# Designing a minibinder against TniQ

A phenylalanine on a surface loop of TniQ is the landmark of this site, with nonpolar side chains and backbone groups beside it and charged residues farther out. The target protein comes from Magnetospirillum sp. XM-1, and the binder is a helical chain of 68 residues.

Target sequence: MDGSKLKNLPMILPGTPPPIKGESLNGYLLRLSELNGYANLPQLLKIAGYKGAPYWYKPGIGDRIASLIGMSSDEFKAMSYDRGSKASSRTKAQIFGHDVSYTMLDVTNPKICPACVVDNGYIKSEWDLTSFIACPDHRTILLSRCPHCERKLSWRRPGLLTCACQRPSGRFLNQVNRL

Starting binder: MKISEEEFDKDAKELRALLEKHRDTSFSELTDEQLFEILYKNARVAGYFGLEDYEELAEEYEKKLKKR

The predicted pose of the binder on its target:
């Protein structure tokens, strides 16, 4: 059987709990990746035929990802980052000297509050906002770099609290002192 | 250090309330003004940690919210 037969058959992952209210789309996909034993989010996305970056899903690819995870296309679109094609361009890039709208969402390098993830089990959608960097619940700055390898966090990792680095623990620790 | 612990607690509570208010609204449905308000509140909270860039950002956002 060649690979074309696999592309023509609908697939649903074995473990697809529903998204949590306020959950990041990419955070949800990473959570599903972890639950289903994939090495990282890109490995899961490859099953749906997605090989690109950024983690910003066009309708065709989005429909396939939605099918893979047992979600309707409408539900997936509602979680998506697409705010309209032209609104994300130059005007958004020029406000305040910061890229407010153009990079208003950072879908490449996630930030997390490890304490929130321990407490709640998911990555919050507001953490995908580029300038959102503080956790009001735990009085901390969001973790943006692995404490072991010092690289920016990525979606190319095994789970919500784990880094792709080859350190024995690989876990993100609570990094911030309460003030 | 720019703000007191009491000011931080107030700003953090307001940020939590703002995030809860919009919990059911996806990013695709939020207006630029709503996103701007969230970013403003977060910049204030981040300023508690002495991050000069965020202190400046909060001041810039505040001016935009009050412009006439």
């Amino acid at each position: 059987m060649d690979g074309s037969k696999l592309k023509n058959l609908p697939m649903i992952l074995p473990g697809t709990p529903p998204p949590i209210k306020g959950e990041s789309l990419n955070g949800y996909l990473l959570r599903l990746s972890e639950l289903n034993g994939y090495a990282n989010l890109p490995q899961l996305l490859k099953i749906a035929g997605y090989k690109g970056a950024p983690y910003w899903y066009k309708p065709g690819i989005g429909d396939r990802i939605a099918s893979l995870i047992g979600m309707s296309s409408d539900e997936f679109k509602a979680m998506s980052y697409d705010r309209g094609s032209k609104a994300s361009s130059r005007t958004k890039a020029q406000i305040f000297g910061h890229d407010v709208s153009y990079t208003m969402l950072d879908v490449t390098n996630p930030k997390i509050c490890p304490a929130c993830v321990v407490d709640n089990g998911y990555i919050k959608s507001e953490w995908d906002l580029t300038s959102f960097i503080a956790c009001p619940d735990h009085r901390t700055i969001l973790l943006s770099r692995c404490p072991h390898c010092e690289r920016k966090l990525s979606w190319r990792r095994p789970g919500l609290l784990t880094c792709a680095c080859q350190r024995p623990s690989g876990r993100f620790l609570n990094q911030v002192n309460r003030l | 250090m720019k703000i007191s612990e009491e000011e931080f607690d107030k700003d953090a509570k307001e940020l939590r309330a703002l995030l809860e208010k919009h919990r059911d609204t996806s990013f695709s449905e939020l207006t630029d003004e709503q996103l701007f308000e969230i970013l403003y509140k977060n910049a204030r909270v981040a300023g508690y940690f002495g991050l000069e860039d965020y202190e400046e950002l909060a001041e810039e956002y505040e001016k935009k919210l009050k412009k006439r």

All the complexes described here are computer models, and every binding outcome is a prediction drawn from them.

At the start, the binder's first two helices meet around that phenylalanine, Phe132. The loop between them reaches the target's Leu129, while the third helix lies near its Phe96 and His98. Each trial makes one mutation in the current lead, the best design so far. Mutated residues always belong to the binder, and residues numbered above 68 always belong to the target.

## Trial 1: Position 16

The first helix takes lysine in place of Arg16, which rests against the target's Pro136 and Asp137, hydrogen-bonds to the proline's backbone and forms a salt bridge with the aspartate. The mutant comes out level in the prediction, and the lead stays. Lysine keeps only the packing on Pro136, which suggests that arginine's polar contacts add little.

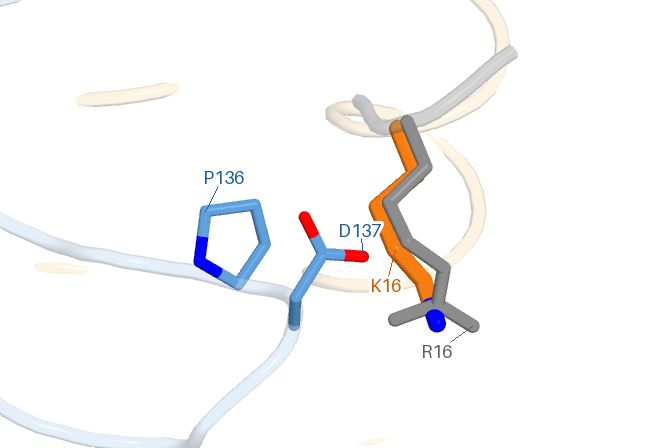
Lysine in place of Arg16 near Pro136 and Asp137, with the old side chain gray, the new one orange and target residues blue. The close-ups each come from a single predicted structure, whose polar contacts are dashed; the text counts only contacts that most of the models share.

## Trial 2: Position 19

Asparagine goes in place of Leu19, a first-helix residue lying against the target's Glu126 and Phe132. This design comes out far behind in the prediction. No reliable binding arrangement emerges, probably because a small polar amide cannot replace leucine's nonpolar cover over the ring.

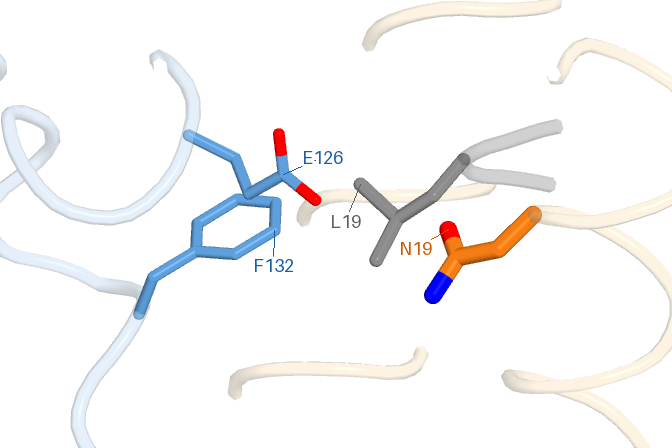
Asparagine in place of Leu19, with the target's Glu126 and Phe132.

## Trial 3: Position 54

In the third helix, histidine stands in place of Tyr54, which touches the target's Ile133. The prediction puts the two designs about even, so tyrosine stays. Histidine also meets Ile133, and a smaller flat ring apparently serves as well.

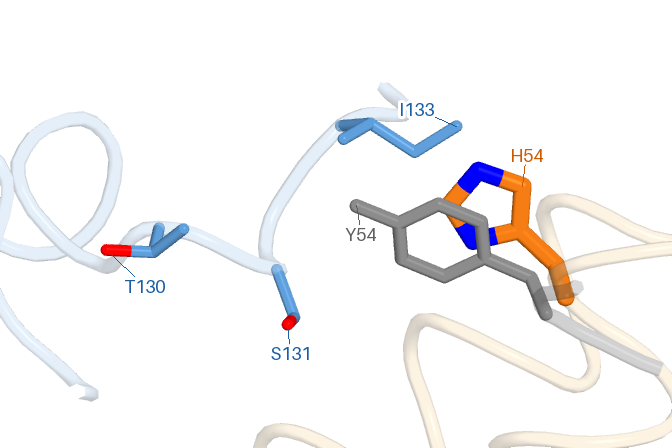
Histidine in place of Tyr54, beside the target's Thr130, Ser131 and Ile133.

## Trial 4: Position 42

Next is tryptophan in place of Asn42. This second-helix asparagine sits against Phe132 and hydrogen-bonds to the target's backbone at Ile133 and Ala134. The mutant falls far behind in the prediction, and the complex cannot be modeled with confidence. A bulky indole is unlikely to fit so near the backbone or to reproduce the amide's bonding.

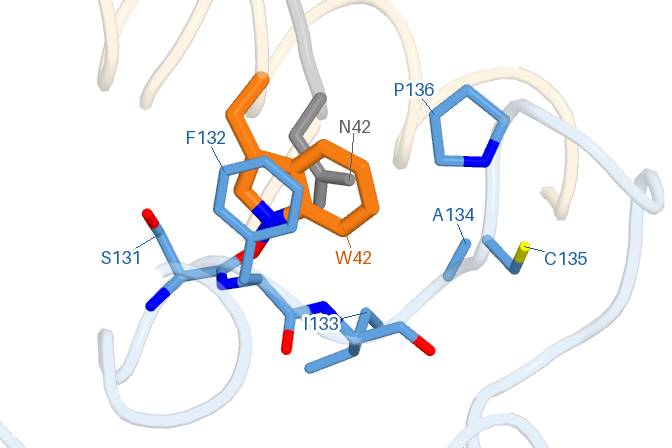
Tryptophan in place of Asn42, along the target's loop from Ser131 to Pro136.

## Trial 5: Position 15

Serine goes in place of Leu15, which spans the target's Phe132 and Pro136 from the first helix. In the prediction it comes out plainly behind. Serine reaches Pro136 alone, and contacts rearrange elsewhere, with the binder's Leu30 and Asp32 letting go of the target's Arg83. The likely cause is a side chain too short and polar to cover Phe132.

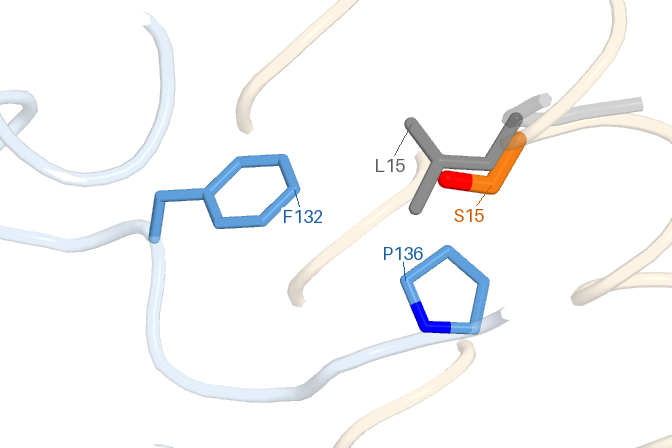
Serine in place of Leu15, with the target's Phe132 and Pro136.

## Trial 6: Position 15

The same contacts with Phe132 and Pro136 are now tested with arginine in place of Leu15. The design lands far behind in the prediction, with no dependable placement on the target. Arginine has ample length, but it presumably forces a charge into a nonpolar space.

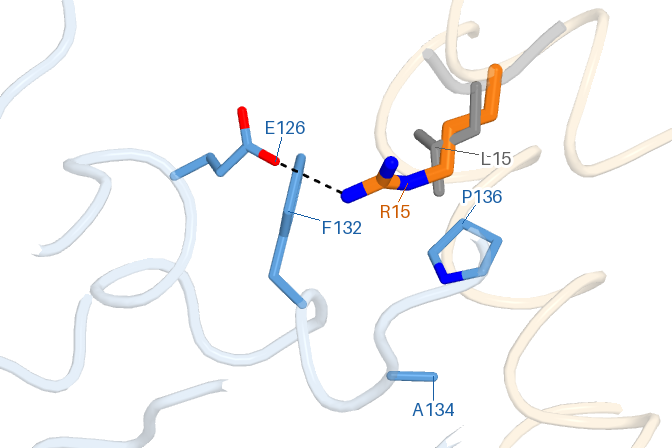
Arginine in place of Leu15, near the target's Glu126, Phe132, Ala134 and Pro136.

## Trial 7: Position 45

The second helix receives arginine in place of Val45, whose small branched side chain rests on the target's Ala134. The prediction leaves this mutant far behind. Its position on the target is uncertain, and a long, charged group may simply be hard to accommodate against this nonpolar stretch.

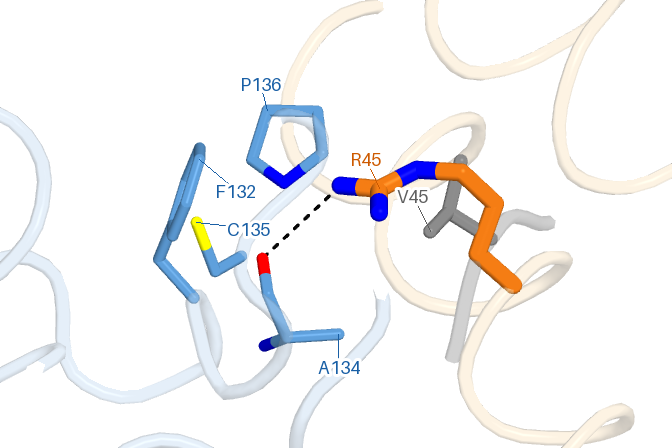
Arginine in place of Val45, with the target's Phe132, Ala134, Cys135 and Pro136.

## Trial 8: Position 57

Lysine goes in place of Leu57, a third-helix residue in contact with the target's His98. It comes out ahead in the prediction, and this design becomes the current lead. The lysine only grazes Ser131, and the binder's Lys64 leaves Phe96, so the contacts do not explain the gain. A charged side chain may suit a position at the rim, where water is close.

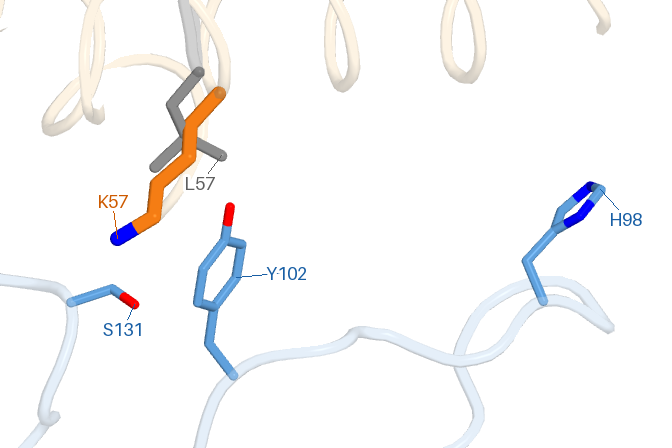
Lysine in place of Leu57, near the target's His98, Tyr102 and Ser131.

## Trial 9: Position 19

With Lys57 retained, tryptophan goes in place of Leu19 and its packing on Glu126 and Phe132. The result is far behind the current lead in the prediction. The binder shifts, putting tryptophan against the target's Lys111, Ile133, Ile141 and Ser144, while its Ala12, Leu15 and Arg16 lose contacts with Pro136 or Phe132. Taken with the asparagine result, this suggests that both size and nonpolar character matter here.

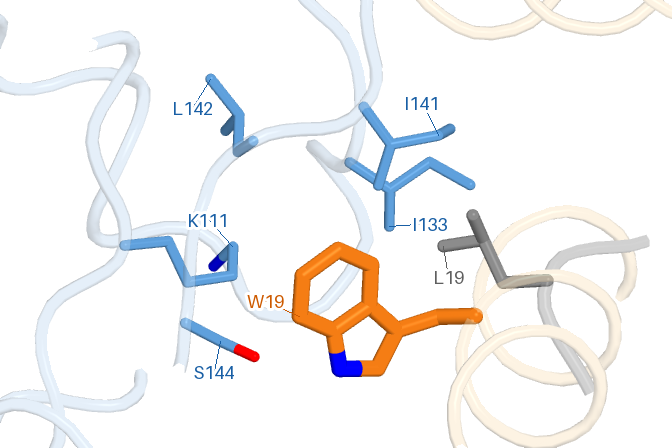
Tryptophan in place of Leu19, with the old binder overlaid on the new pose, near the target's Lys111, Ile133, Ile141 and Ser144.

## Trial 10: Position 15

Here tyrosine stands in place of Leu15, the residue bridging the target's Phe132 and Pro136. This mutant comes out far behind in the prediction. Tyrosine touches the same partners, but the binder moves, taking its Ala12 off Pro136 and its Leu19 off Glu126 and Phe132. The rigid ring seems to make room for itself at its neighbors' expense.

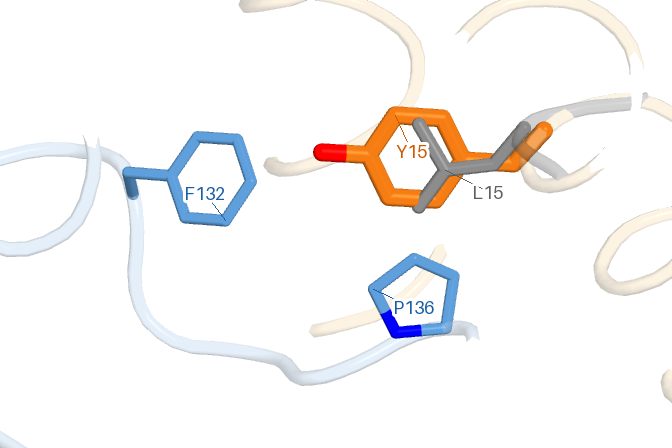
Tyrosine in place of Leu15, with the old binder overlaid on the new pose, beside the target's Phe132 and Pro136.

## Trial 11: Position 38

Alanine goes in place of Ile38, which leans on Phe132 from the second helix. In the prediction the design drops far behind. Alanine makes no consistent contact, and the binder slides: its Asp32 and Leu35 find the target's His98, while its Asp24 and Ser26 leave the target's Lys21 and Ala78. Isoleucine's bulk probably helps seat the binder around the ring.

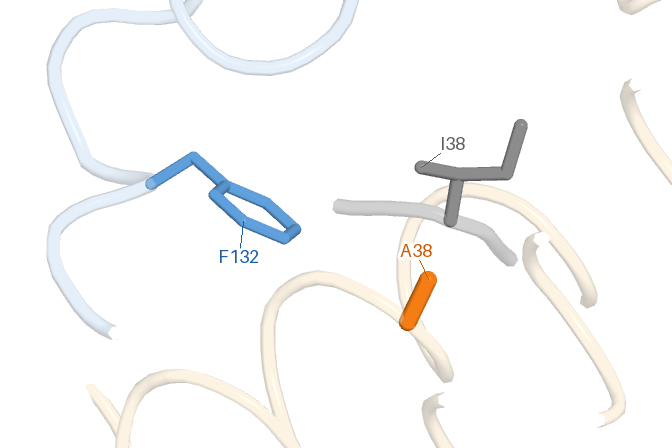
Alanine in place of Ile38, next to the target's Phe132.

## Trial 12: Position 45

This trial puts leucine in place of Val45, which lies on the target's Ala134. The mutant pulls ahead in the prediction and takes over as the current lead, with Lys57 still present. Leucine reaches Pro136, and the binder's Asn42 now packs against Ala134. A little extra length, without arginine's charge, seems to fill the space better.

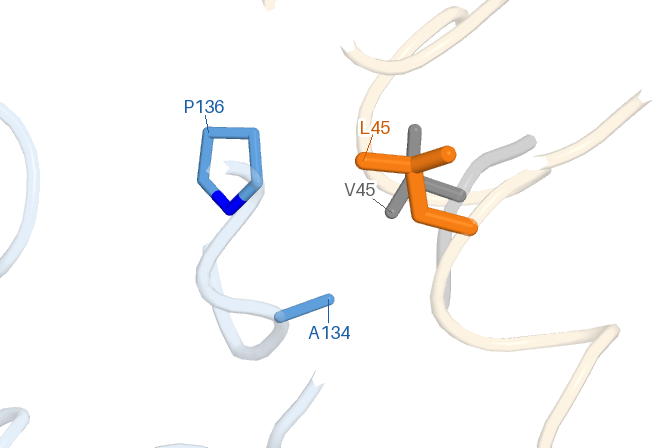
Leucine in place of Val45, with the target's Ala134 and Pro136.

## Trial 13: Position 54

Leucine goes in place of Tyr54, which in the current lead touches the target's Ser131 and Ile133. The prediction has it plainly behind. The binder repositions, leucine meets Phe96, and the binder's Phe36 loses its own contact with that residue. Since histidine was tolerated, a flat ring with a polar group may be what suits this position.

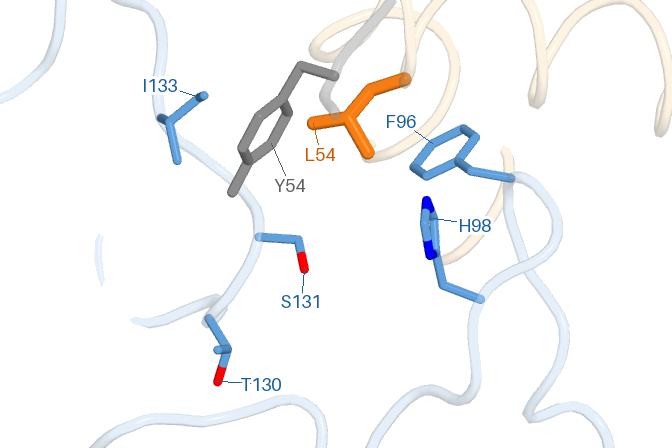
Leucine in place of Tyr54, among the target's Phe96, His98, Ser131 and Ile133.

## Trial 14: Position 42

Glycine in place of Asn42 removes a side chain that packs against Phe132 and Ala134 and hydrogen-bonds to the backbone of Ile133 and Ala134. The design comes out far behind in the prediction. Glycine merely brushes Ser131 and Phe132, and new contacts from the binder's Phe49 and Leu51 do not compensate. With tryptophan also faring poorly, the likely need is a compact amide that can pair with the target's backbone, though glycine may loosen the helix too.

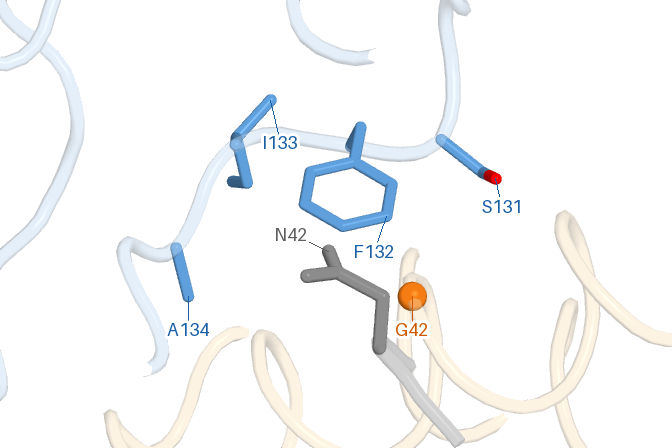
Glycine in place of Asn42, facing the target's Ser131, Phe132, Ile133 and Ala134.

## Trial 15: Position 45

Now phenylalanine goes in place of Leu45, which rests on the target's Pro136. It finishes far behind in the prediction. The ring touches Ala134 and Pro136, but the binder's Asn42 stops packing against Ala134. The space appears to accept leucine yet be crowded by anything much larger.

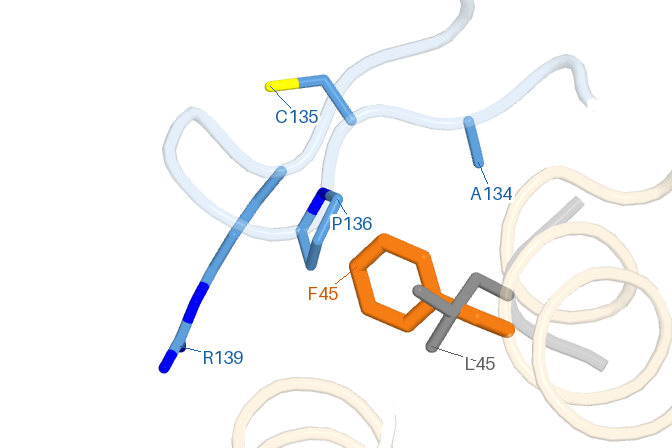
Phenylalanine in place of Leu45, near the target's Ala134, Cys135, Pro136 and Arg139.

## Trial 16: Position 49

At the end of the second helix, tyrosine stands in place of Phe49, which lies across the target's Arg139, Thr140 and Ile141. The mutant comes out plainly behind in the prediction. Tyrosine gives up that patch and touches only Leu179, perhaps because the added hydroxyl has no room or bonding partner there.

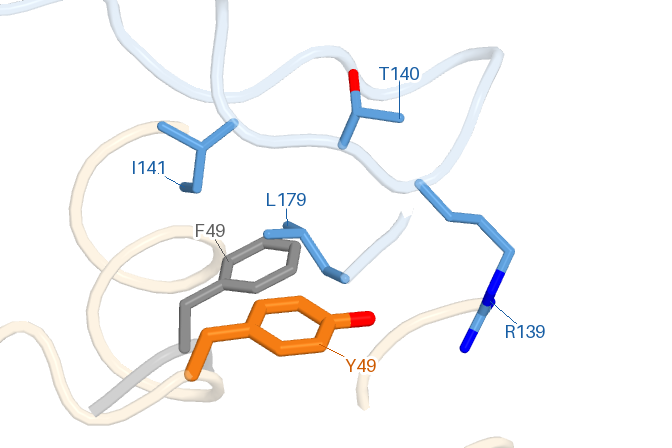
Tyrosine in place of Phe49, with the target's Arg139, Thr140, Ile141 and Leu179.

## Trial 17: Position 15

Methionine goes in place of Leu15, against the target's Phe132 and Pro136. The prediction shows little difference, and leucine stays. Methionine keeps the same partners, while the binder's Phe8 picks up Pro136 and Leu179. Unlike serine, arginine and tyrosine, it is nonpolar and close to leucine in volume, which probably explains the tolerance.

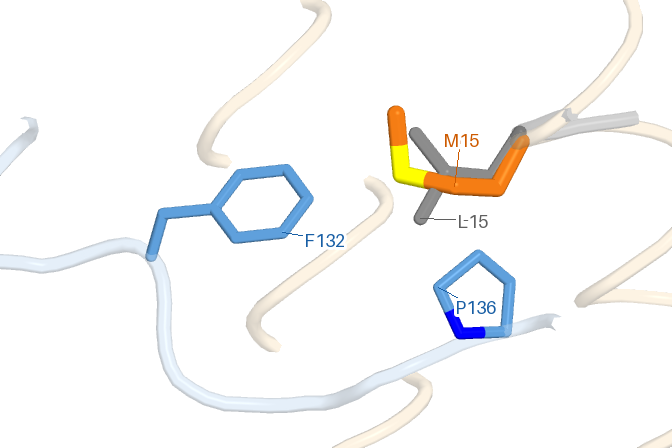
Methionine in place of Leu15, with the target's Phe132 and Pro136.

## Trial 18: Position 27

The loop between the first two helices takes isoleucine in place of Phe27, which contacts the target's Ser125, Glu126 and Leu129. This design comes out ahead in the prediction and becomes the current lead. Isoleucine keeps Ser125 and Leu129 and reaches Tyr81 and Leu105. The binder's Ser28 also meets Tyr81, although its Ser26 loses a hydrogen bond to the backbone of Ala78. The smaller, branched side chain may let the loop settle more snugly into this largely nonpolar patch.

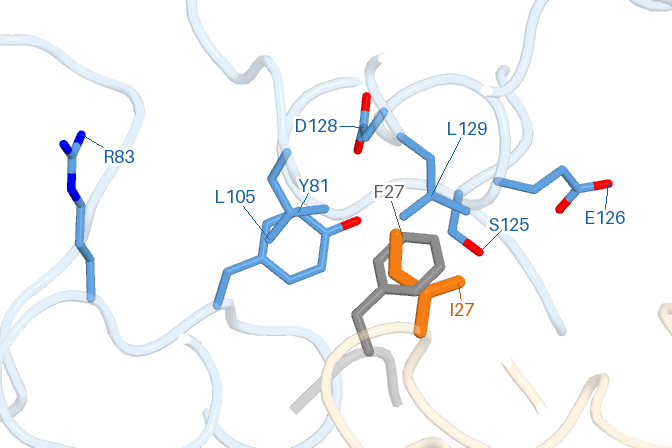
Isoleucine in place of Phe27, among the target's Tyr81, Leu105, Ser125, Glu126 and Leu129.

## The resulting design

The best design overall carries lysine in place of Leu57, leucine in place of Val45 and isoleucine in place of Phe27. It comes out far ahead of the starting binder in the prediction, and its interface is modeled with confidence.

Final binder: MKISEEEFDKDAKELRALLEKHRDTSISELTDEQLFEILYKNARLAGYFGLEDYEEKAEEYEKKLKKR

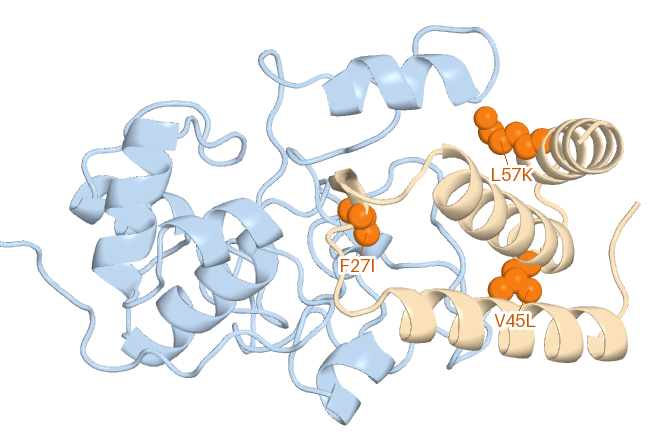
The whole final complex, with the target pale blue, the binder pale orange and side chains that differ from the start as orange spheres.

## What this target wants from a binder

The predictions favor medium-sized nonpolar side chains around the target's Phe132: leucine or methionine at binder position 15, leucine at 19 and isoleucine at 38. Beside them, they favor asparagine at 42, hydrogen-bonded to the backbone of Ile133 and Ala134, and leucine at 45, reaching Pro136.

Farther out, the models prefer isoleucine at 27 against the target's Tyr81, Leu105 and Leu129, phenylalanine at 49 across Arg139 to Ile141, and tyrosine or histidine at 54 against Ile133. The charged positions look less dependent on specific contacts: lysine at 16 loses a salt bridge without a predicted cost, and lysine at 57 is favored while hardly touching the target.

The predictions argue against large rings at 15, 19, 42 and 45, arginine at 15 or 45, and small or polar replacements that uncover Phe132. They also disfavor removing the side chain at 42, adding a hydroxyl at 49 and exchanging the ring at 54 for leucine. Across the center of this site, they favor side chains that fill the available space without displacing their neighbors.